# Substitutions in an antibody Fv against a GyrI-like protein

The target is a GyrI-like domain-containing protein from Enterococcus cecorum, possibly a single domain of it. Its binding site spans helices, strands and loops, mixing acidic side chains with nonpolar patches.

Target sequence: MIRLSSITAKLLTIDEGEVVQMLHVGPYDEEVHSLKVMEALLEDSGYENDFSASRDHHEIYLSDPRRCAPEKLKTILRHPVRPKG

Starting Fv: VH: EVQLQESGPSLVKPSQTLSLTCSVTGDSLSNNYWSWIRKFPGNKLEYMGYIYSARYKRYHPSLKSRISITRDTSKNQYYLQLNSVTTEDTATYYCASNGEYVWGAGTTVTVSS VL: DIVLTQSPATLSVTPGDSVSLSCRASQSISSYLHWYQQKSHESPRLLIKYASQLASGIPSRFSGSGSGTDFTLSINSVETEDFGMYFCQQSATKLRTFGGGTKLEIK

Structure prediction before any mutation:
Amino acid sequence: MIRLSSITAKLLTIDEGEVVQMLHVGPYDEEVHSLKVMEALLEDSGYENDFSASRDHHEIYLSDPRRCAPEKLKTILRHPVRPKG
Amino acid sequence: EVQLQESGPSLVKPSQTLSLTCSVTGDSLSNNYWSWIRKFPGNKLEYMGYIYSARYKRYHPSLKSRISITRDTSKNQYYLQLNSVTTEDTATYYCASNGEYVWGAGTTVTVSS
Amino acid sequence: DIVLTQSPATLSVTPGDSVSLSCRASQSISSYLHWYQQKSHESPRLLIKYASQLASGIPSRFSGSGSGTDFTLSINSVETEDFGMYFCQQSATKLRTFGGGTKLEIK
Repeated sequence: MIRLSSITAKLLTIDEGEVVQMLHVGPYDEEVHSLKVMEALLEDSGYENDFSASRDHHEIYLSDPRRCAPEKLKTILRHPVRPKG
Repeated sequence: EVQLQESGPSLVKPSQTLSLTCSVTGDSLSNNYWSWIRKFPGNKLEYMGYIYSARYKRYHPSLKSRISITRDTSKNQYYLQLNSVTTEDTATYYCASNGEYVWGAGTTVTVSS
Repeated sequence: DIVLTQSPATLSVTPGDSVSLSCRASQSISSYLHWYQQKSHESPRLLIKYASQLASGIPSRFSGSGSGTDFTLSINSVETEDFGMYFCQQSATKLRTFGGGTKLEIK
């Protein structure tokens, strides 16, 4: 559960279920490399991506590009997964 | 080697929908960002938007009401639809890979009666 | 929105001259600035990424510098194949933006 404390926000409960995630260190344009690592992890893992209307690709930005060099930029990449059927 | 190729009509009438296809070879559409960019007759470039997944995509604000970018991973193609075109939409349209490191050859679309 | 302003709009030179092209951002973009060349009837070609990194296959007469809001593309000893349009592009946001371009033409 994620707790929100902003005056313009509303309380929201988020349950993403099972996910694969990775910290991407580097510029946004190089995210493709981290995304391929995530996909390779799923191969033969018994899991597959589970994208849907309510479960999709998420990015969590930990750094500000205006203040952070491209090689130090940090982004969490997160994908929903499910067991292979 | 990633390659991109645009296809679609070269002439579209005002008020119609412009529909273009980008065919991608050398990589899978999955796990990558794919964009549409256009160049107007004044040599001005506009980044129209990109798609990562069926629901994760972003559009240029000036186009938000008229643009749709979609994909078909089984065909390794992604698409541009631009509704209600006017002569001001006359441009060369490019598809491009993430980071715009690789571009298609471009397809010129003229909007005229 | 980040606006990129390129100057000059047109630069007329003789082969062998050394030149500099300017790109200014409306707010800091750190070093998330890229330079493209586009010749007539061709797709844009990446020259410089992240302000100063030479792209693969690009001649060393091209170089880039700058950080924050002010960026420069330099061409040391222009060759005849260098004439065309030059665009800057920023990637500090997921939606990229392009500068208005500089036309490099023969005097």

Residues are numbered sequentially along each chain, not by an antibody convention. All structures and effects on binding described here come from computation, not experiment. Each mutant is compared with the baseline, the best design up to that point.

## 1. Heavy-chain N31W and light-chain K94Y

The predicted outcome of heavy-chain N31W with light-chain K94Y is a large loss of affinity. In the baseline, Asn31 only grazes the target, while Lys94 in CDR-L3 lies against target Tyr28 and Tyr61 and forms salt bridges with Glu31 and Glu59. The mutant cannot be placed reliably. Losing the charge between two carboxylates is a plausible cause, though the bulky tryptophan may also interfere.

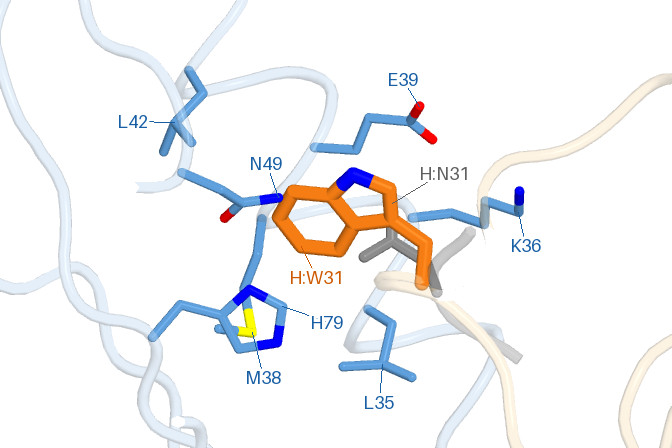
Heavy-chain N31W near target Leu35, Lys36 and Glu39, with the old side chain gray, the new one orange and target residues blue. Dashes in these pictures mark polar contacts in a single prediction; the description keeps to bonds found in a majority of the models.

## 2. Heavy-chain G99Q and light-chain S30L

Applied to the baseline, heavy-chain G99Q with light-chain S30L is predicted to disfavor binding. Gln99 in CDR-H3 presses against target Asp29, which glycine hardly reaches. Leu30 in CDR-L1 turns serine's glancing contact into packing along target Pro65 to Cys68. Added contact need not help: either side chain may be poorly suited to these largely polar surroundings. Neither is kept.

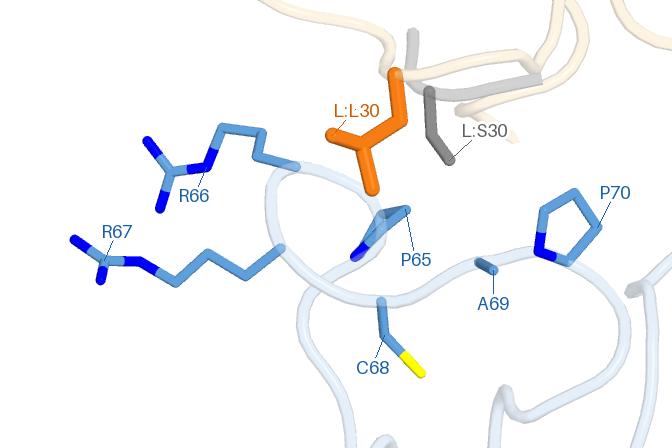
Light-chain S30L beside target Pro65 through Pro70.

## 3. Heavy-chain R55L and Y56E

According to the prediction, heavy-chain R55L with Y56E leaves the Fv about as good at holding the target. In CDR-H2, Leu55 trades arginine's contacts with target Ala53 for packing and a backbone hydrogen bond at Asp56. Glu56 retains contact with target His57, but loses the hydrogen bond to Tyr61 and brings a like charge near Glu59. Heavy-chain Arg58 now bonds to Tyr61, perhaps compensating. The baseline stands.

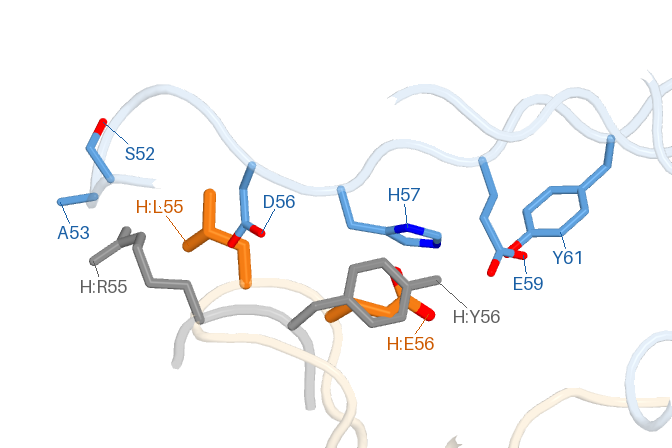
Heavy-chain R55L and Y56E with target Ala53, Asp56, His57, Glu59 and Tyr61.

## 4. Light-chain S30D and H34R

Light-chain S30D with H34R emerges as a large predicted loss for binding. Originally, Ser30 skims the target loop around Arg66, and His34 makes only marginal contact with target Asp29. Both new charges look complementary to those neighbors, yet no dependable pose results, so contacts cannot explain the outcome. Both are discarded.

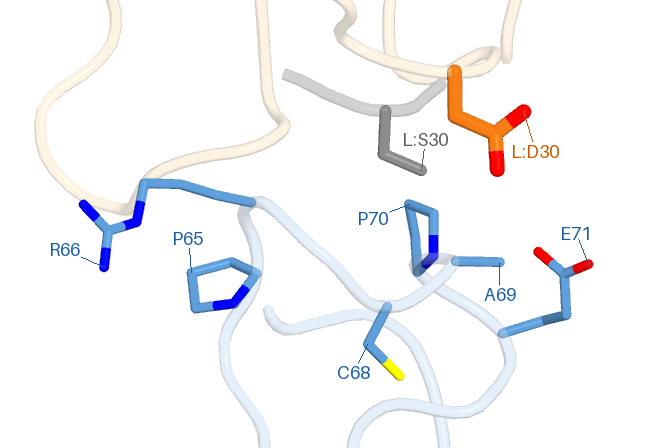
Light-chain S30D near target Pro65, Arg66, Pro70 and Glu71.

## 5. Heavy-chain Y101R and light-chain Y32G

For heavy-chain Y101R with light-chain Y32G, the predicted outcome is essentially unchanged affinity. Arg101 forms a salt bridge with target Asp29, which tyrosine only brushes. Gly32 gives up a ring that rests on target Pro65, Pro70 and Leu73 and hydrogen-bonds to the Cys68 backbone. Gain and loss may cancel, or both may matter little. Neither substitution is adopted.

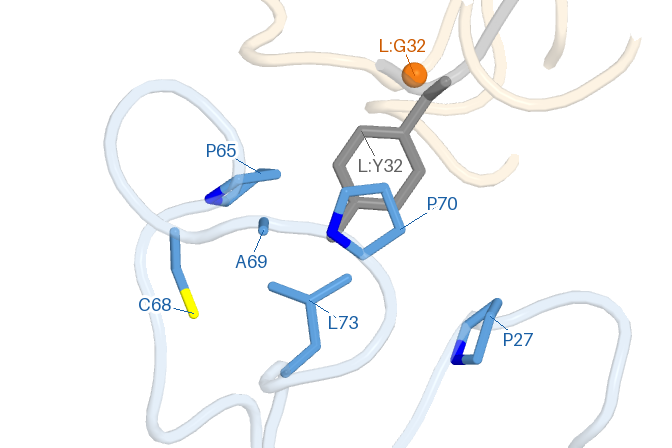
Light-chain Y32G with target Pro65, Cys68, Pro70 and Leu73.

## 6. Heavy-chain S53G and G99A

On the same baseline, heavy-chain S53G with G99A is computed to be binding-neutral. Gly53 lacks the hydroxyl that bonds to target Asp56, and Ala99 stays at the fringe of target Asp29. Elsewhere, heavy-chain Asp27 loses its salt bridge to target Lys36, while heavy-chain Arg55 gains contact with target Ser52. These peripheral polar bonds appear replaceable, and the baseline is retained.

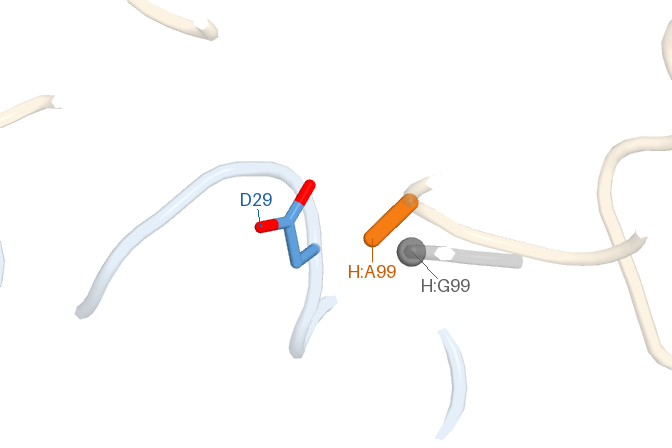
Heavy-chain G99A next to target Asp29.

## 7. Heavy-chain Y56W and light-chain Y50F

The prediction finds the Fv no better or worse at holding the target with heavy-chain Y56W and light-chain Y50F. Trp56 lies along target His57 to Glu59 without bonding to Tyr61. Phe50 in CDR-L2 keeps the contacts with target Pro27 and Pro70 but cannot hydrogen-bond to Asp29, a role light-chain Ser91 assumes. Preserved ring packing may explain the tolerance. Neither change is kept.

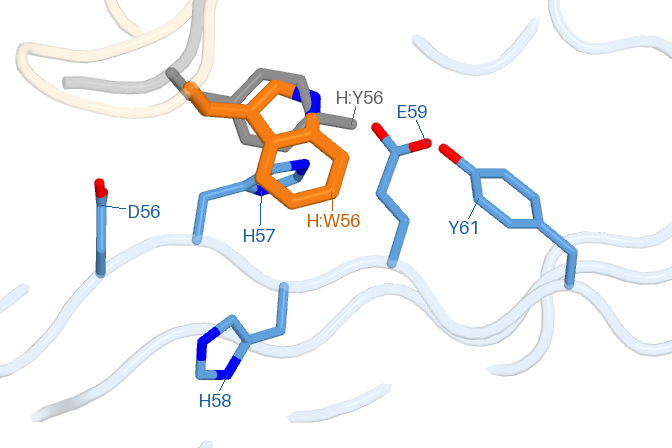
Heavy-chain Y56W against target His57, His58 and Glu59.

## 8. Heavy-chain R55A and light-chain Y32H

Heavy-chain R55A with light-chain Y32H makes little difference to modelled binding. Ala55 surrenders arginine's contacts with target Ala53, and the bridge from heavy-chain Asp27 to target Lys36 also disappears. His32 reproduces tyrosine's packing and bonds to the backbone of both target Pro65 and Cys68, suggesting that a smaller polar ring can do the same job. The baseline is unchanged.

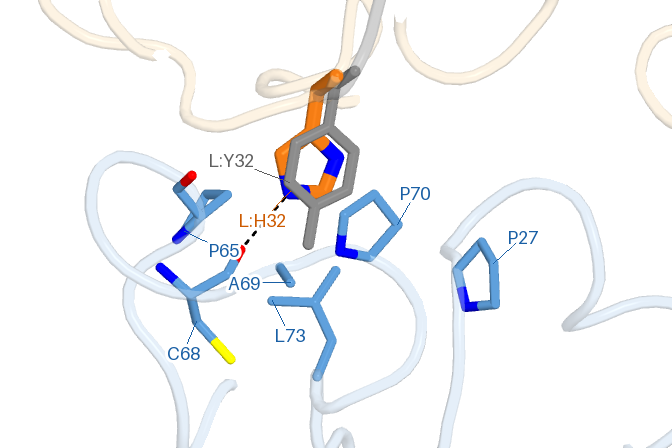
Light-chain Y32H among target Pro65, Cys68, Pro70 and Leu73.

## 9. Heavy-chain Y56I and light-chain S52T

The predicted outcome of heavy-chain Y56I with light-chain S52T is a gain of affinity. Ile56 leaves target Glu59 and Tyr61 and nestles against Leu35 and His57, a natural setting for a branched hydrocarbon. Neighboring contacts shift: heavy-chain Tyr52 reaches target Val32 and Glu39, and heavy-chain Asn31 replaces Asp27 as the partner of target Lys36.

Light-chain position 52 makes no lasting contact with either side chain, so isoleucine is the likelier cause, although it is not tested alone. Both substitutions enter the baseline.

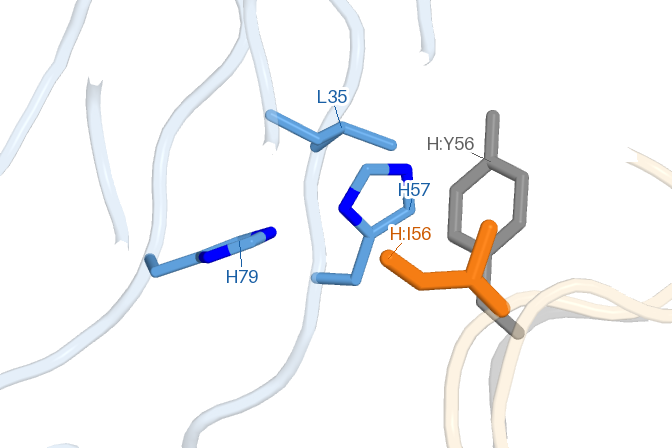
Heavy-chain Y56I with target Leu35, His57 and His79, the old binder laid onto the new pose.

## 10. Light-chain S30A and Y32H

Applied to the new baseline, light-chain S30A with Y32H is predicted to be neutral. Ala30 exchanges serine's faint loop contacts for packing against target Arg67. His32 again matches tyrosine at target Pro65, Cys68, Pro70 and Leu73. Such conservative changes seem to leave this edge of the interface intact, and the pair is not carried forward.

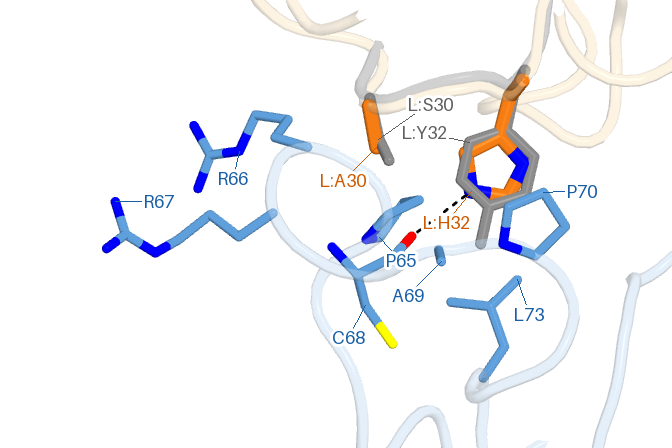
Light-chain S30A and Y32H along target Pro65 to Pro70 and Leu73.

## 11. Heavy-chain N32R and R58W

According to the prediction, heavy-chain N32R with R58W makes the Fv worse at holding the target. Arg32, like asparagine, scarcely meets target Val32. Trp58 loses arginine's hydrogen bond to target Tyr61 and finds no stable replacement. Removing a cation near target Glu59 may add to the cost, though Arg32 cannot be excluded as a cause. Both are dropped.

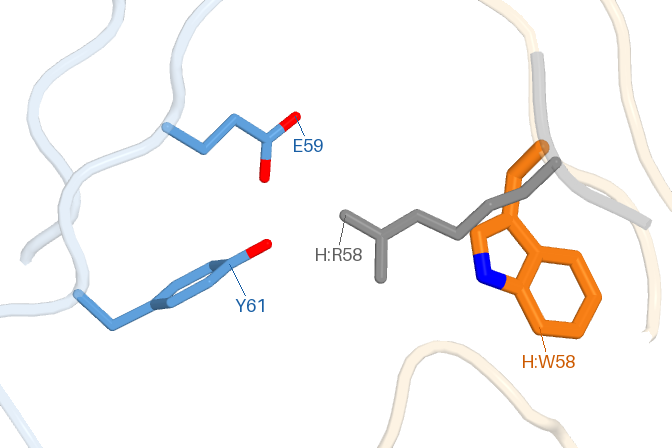
Heavy-chain R58W near target Glu59 and Tyr61.

## 12. Light-chain S28E and Y32S

In the model, light-chain S28E with Y32S has no appreciable effect on binding. Glu28 leans on target Arg66 in place of serine's hydrogen bond to its backbone. Ser32 retains only a trace of contact with target Pro70. As in mutant 5, the ring at light-chain 32 seems dispensable, unless the partner substitution compensates each time. The baseline stays.

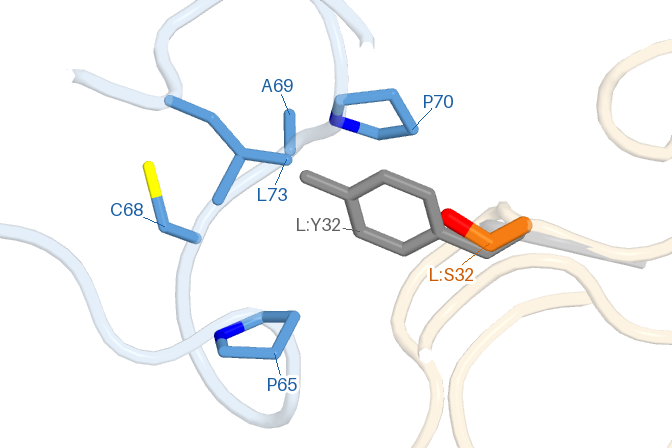
Light-chain Y32S facing target Pro65, Pro70 and Leu73.

## 13. Heavy-chain I56Q and light-chain S91V

For heavy-chain I56Q with light-chain S91V, the predicted outcome is a large loss of affinity. Gln56 keeps target His57 but loses Leu35, and the contacts of heavy-chain Asn31 with target Lys36 and heavy-chain Tyr52 with target Val32 vanish. This partly undoes the arrangement of mutant 9, consistent with a benefit from nonpolar packing. Val91 remains marginal to target Tyr28 and Asp29, but its bulk could also contribute. Neither is retained.

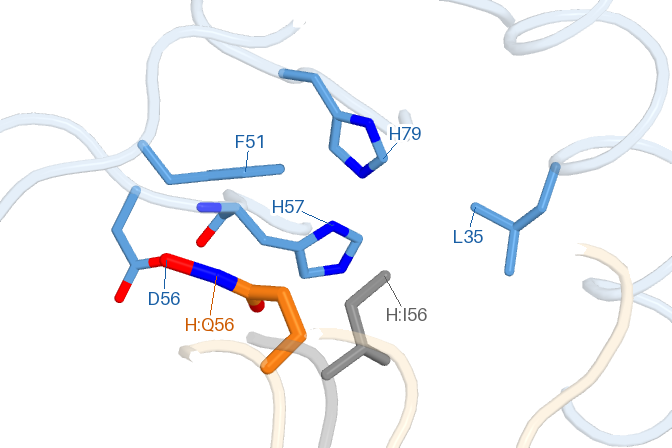
Heavy-chain I56Q with target Leu35 and His57.

## 14. Light-chain Y32H and R96K

Applied to the baseline, light-chain Y32H with R96K is predicted to favor binding. His32 preserves tyrosine's loop contacts, and Lys96 in CDR-L3 preserves arginine's salt bridge to target Asp29, so the contacts do not explain the gain. Y32H appears in two earlier neutral pairs, which points toward lysine without isolating it. Both join the baseline.

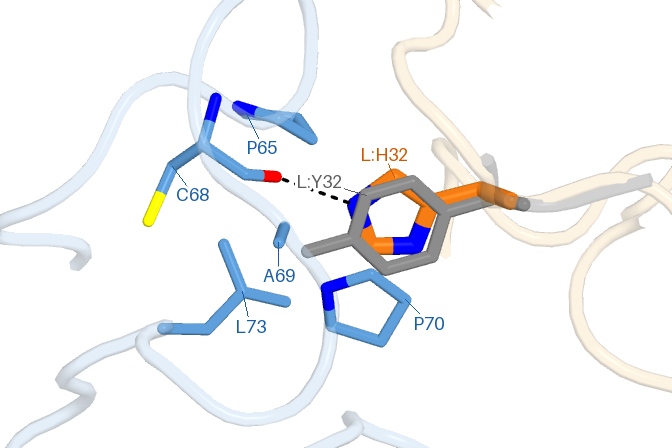
Light-chain Y32H beside target Pro65, Cys68, Pro70 and Leu73.

## 15. Heavy-chain E100K and light-chain S31R

The prediction shows heavy-chain E100K with light-chain S31R making the Fv better at holding the target. Where serine just reaches target Pro70, Arg31 lies against it and forms a salt bridge with Glu71. Heavy-chain position 100 has no persistent contact before or after, but its charge reversal may suit the acidic site. Heavy-chain Ser30 also gains a hydrogen bond to target Lys36, and heavy-chain Asn98 contacts target Asp29. Both substitutions are carried forward.

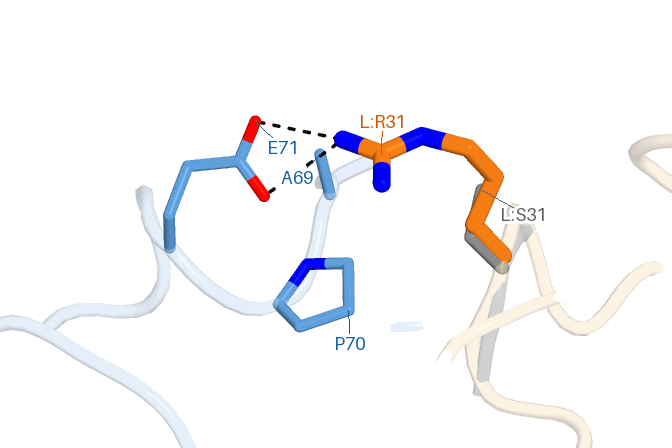
Light-chain S31R with target Ala69, Pro70 and Glu71.

## 16. Light-chain R31S and T93Q

Light-chain R31S with T93Q leaves modelled binding about where it was. Restoring Ser31 removes the bridge to target Glu71, while Gln93 makes only a slight new contact with target Tyr28. The bridge thus appears nonessential, and Lys100 may account for more of the preceding gain, unless Gln93 compensates. The baseline is kept.

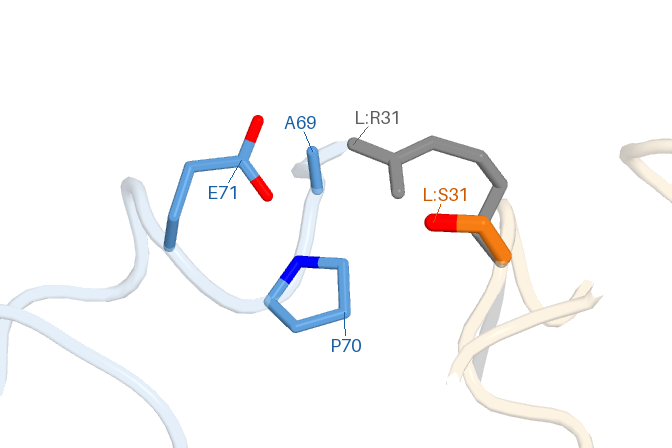
Light-chain R31S near target Ala69, Pro70 and Glu71.

## The final design and what the target favors

The best design is mutant 15, with a confidently modelled interface and far better predicted binding than the start. It carries heavy-chain Y56I and E100K, and light-chain S31R, Y32H, S52T and R96K.

Final Fv: VH: EVQLQESGPSLVKPSQTLSLTCSVTGDSLSNNYWSWIRKFPGNKLEYMGYIYSARIKRYHPSLKSRISITRDTSKNQYYLQLNSVTTEDTATYYCASNGKYVWGAGTTVTVSS VL: DIVLTQSPATLSVTPGDSVSLSCRASQSISRHLHWYQQKSHESPRLLIKYATQLASGIPSRFSGSGSGTDFTLSINSVETEDFGMYFCQQSATKLKTFGGGTKLEIK

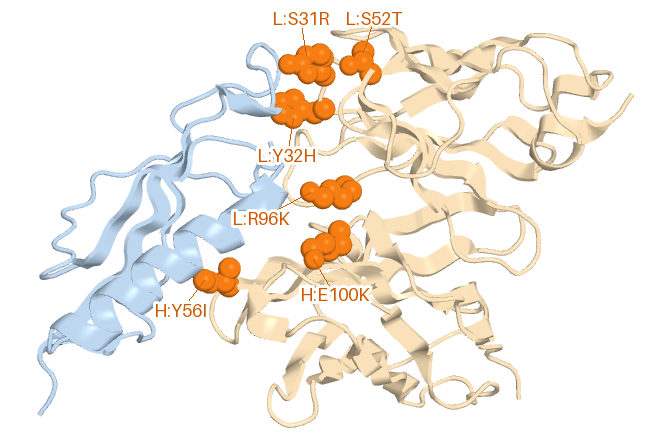
The final complex, with the target pale blue, the binder pale orange and side chains that differ from the start as orange spheres.

The predictions favor positive charge facing the target's acidic residues: light-chain Lys94 at Glu31 and Glu59, light-chain Lys96 at Asp29, and heavy-chain Arg58 at Glu59 and Tyr61. Around target Leu35, they favor the nonpolar side chain of heavy-chain Ile56 alongside heavy-chain Tyr33 and Tyr52, although those tyrosines are never varied. Heavy-chain 55 and light-chain 31 and 32 appear more forgiving.

Since every mutant pairs two substitutions, the cautions are inferences. The predictions argue against aromatic replacements for light-chain Lys94 or heavy-chain Arg58, glutamine in place of heavy-chain Ile56, and added bulk or charge at light-chain 30, 34 and 91 or bulk at heavy-chain 31. Light-chain 30 and heavy-chain 99 are best kept small.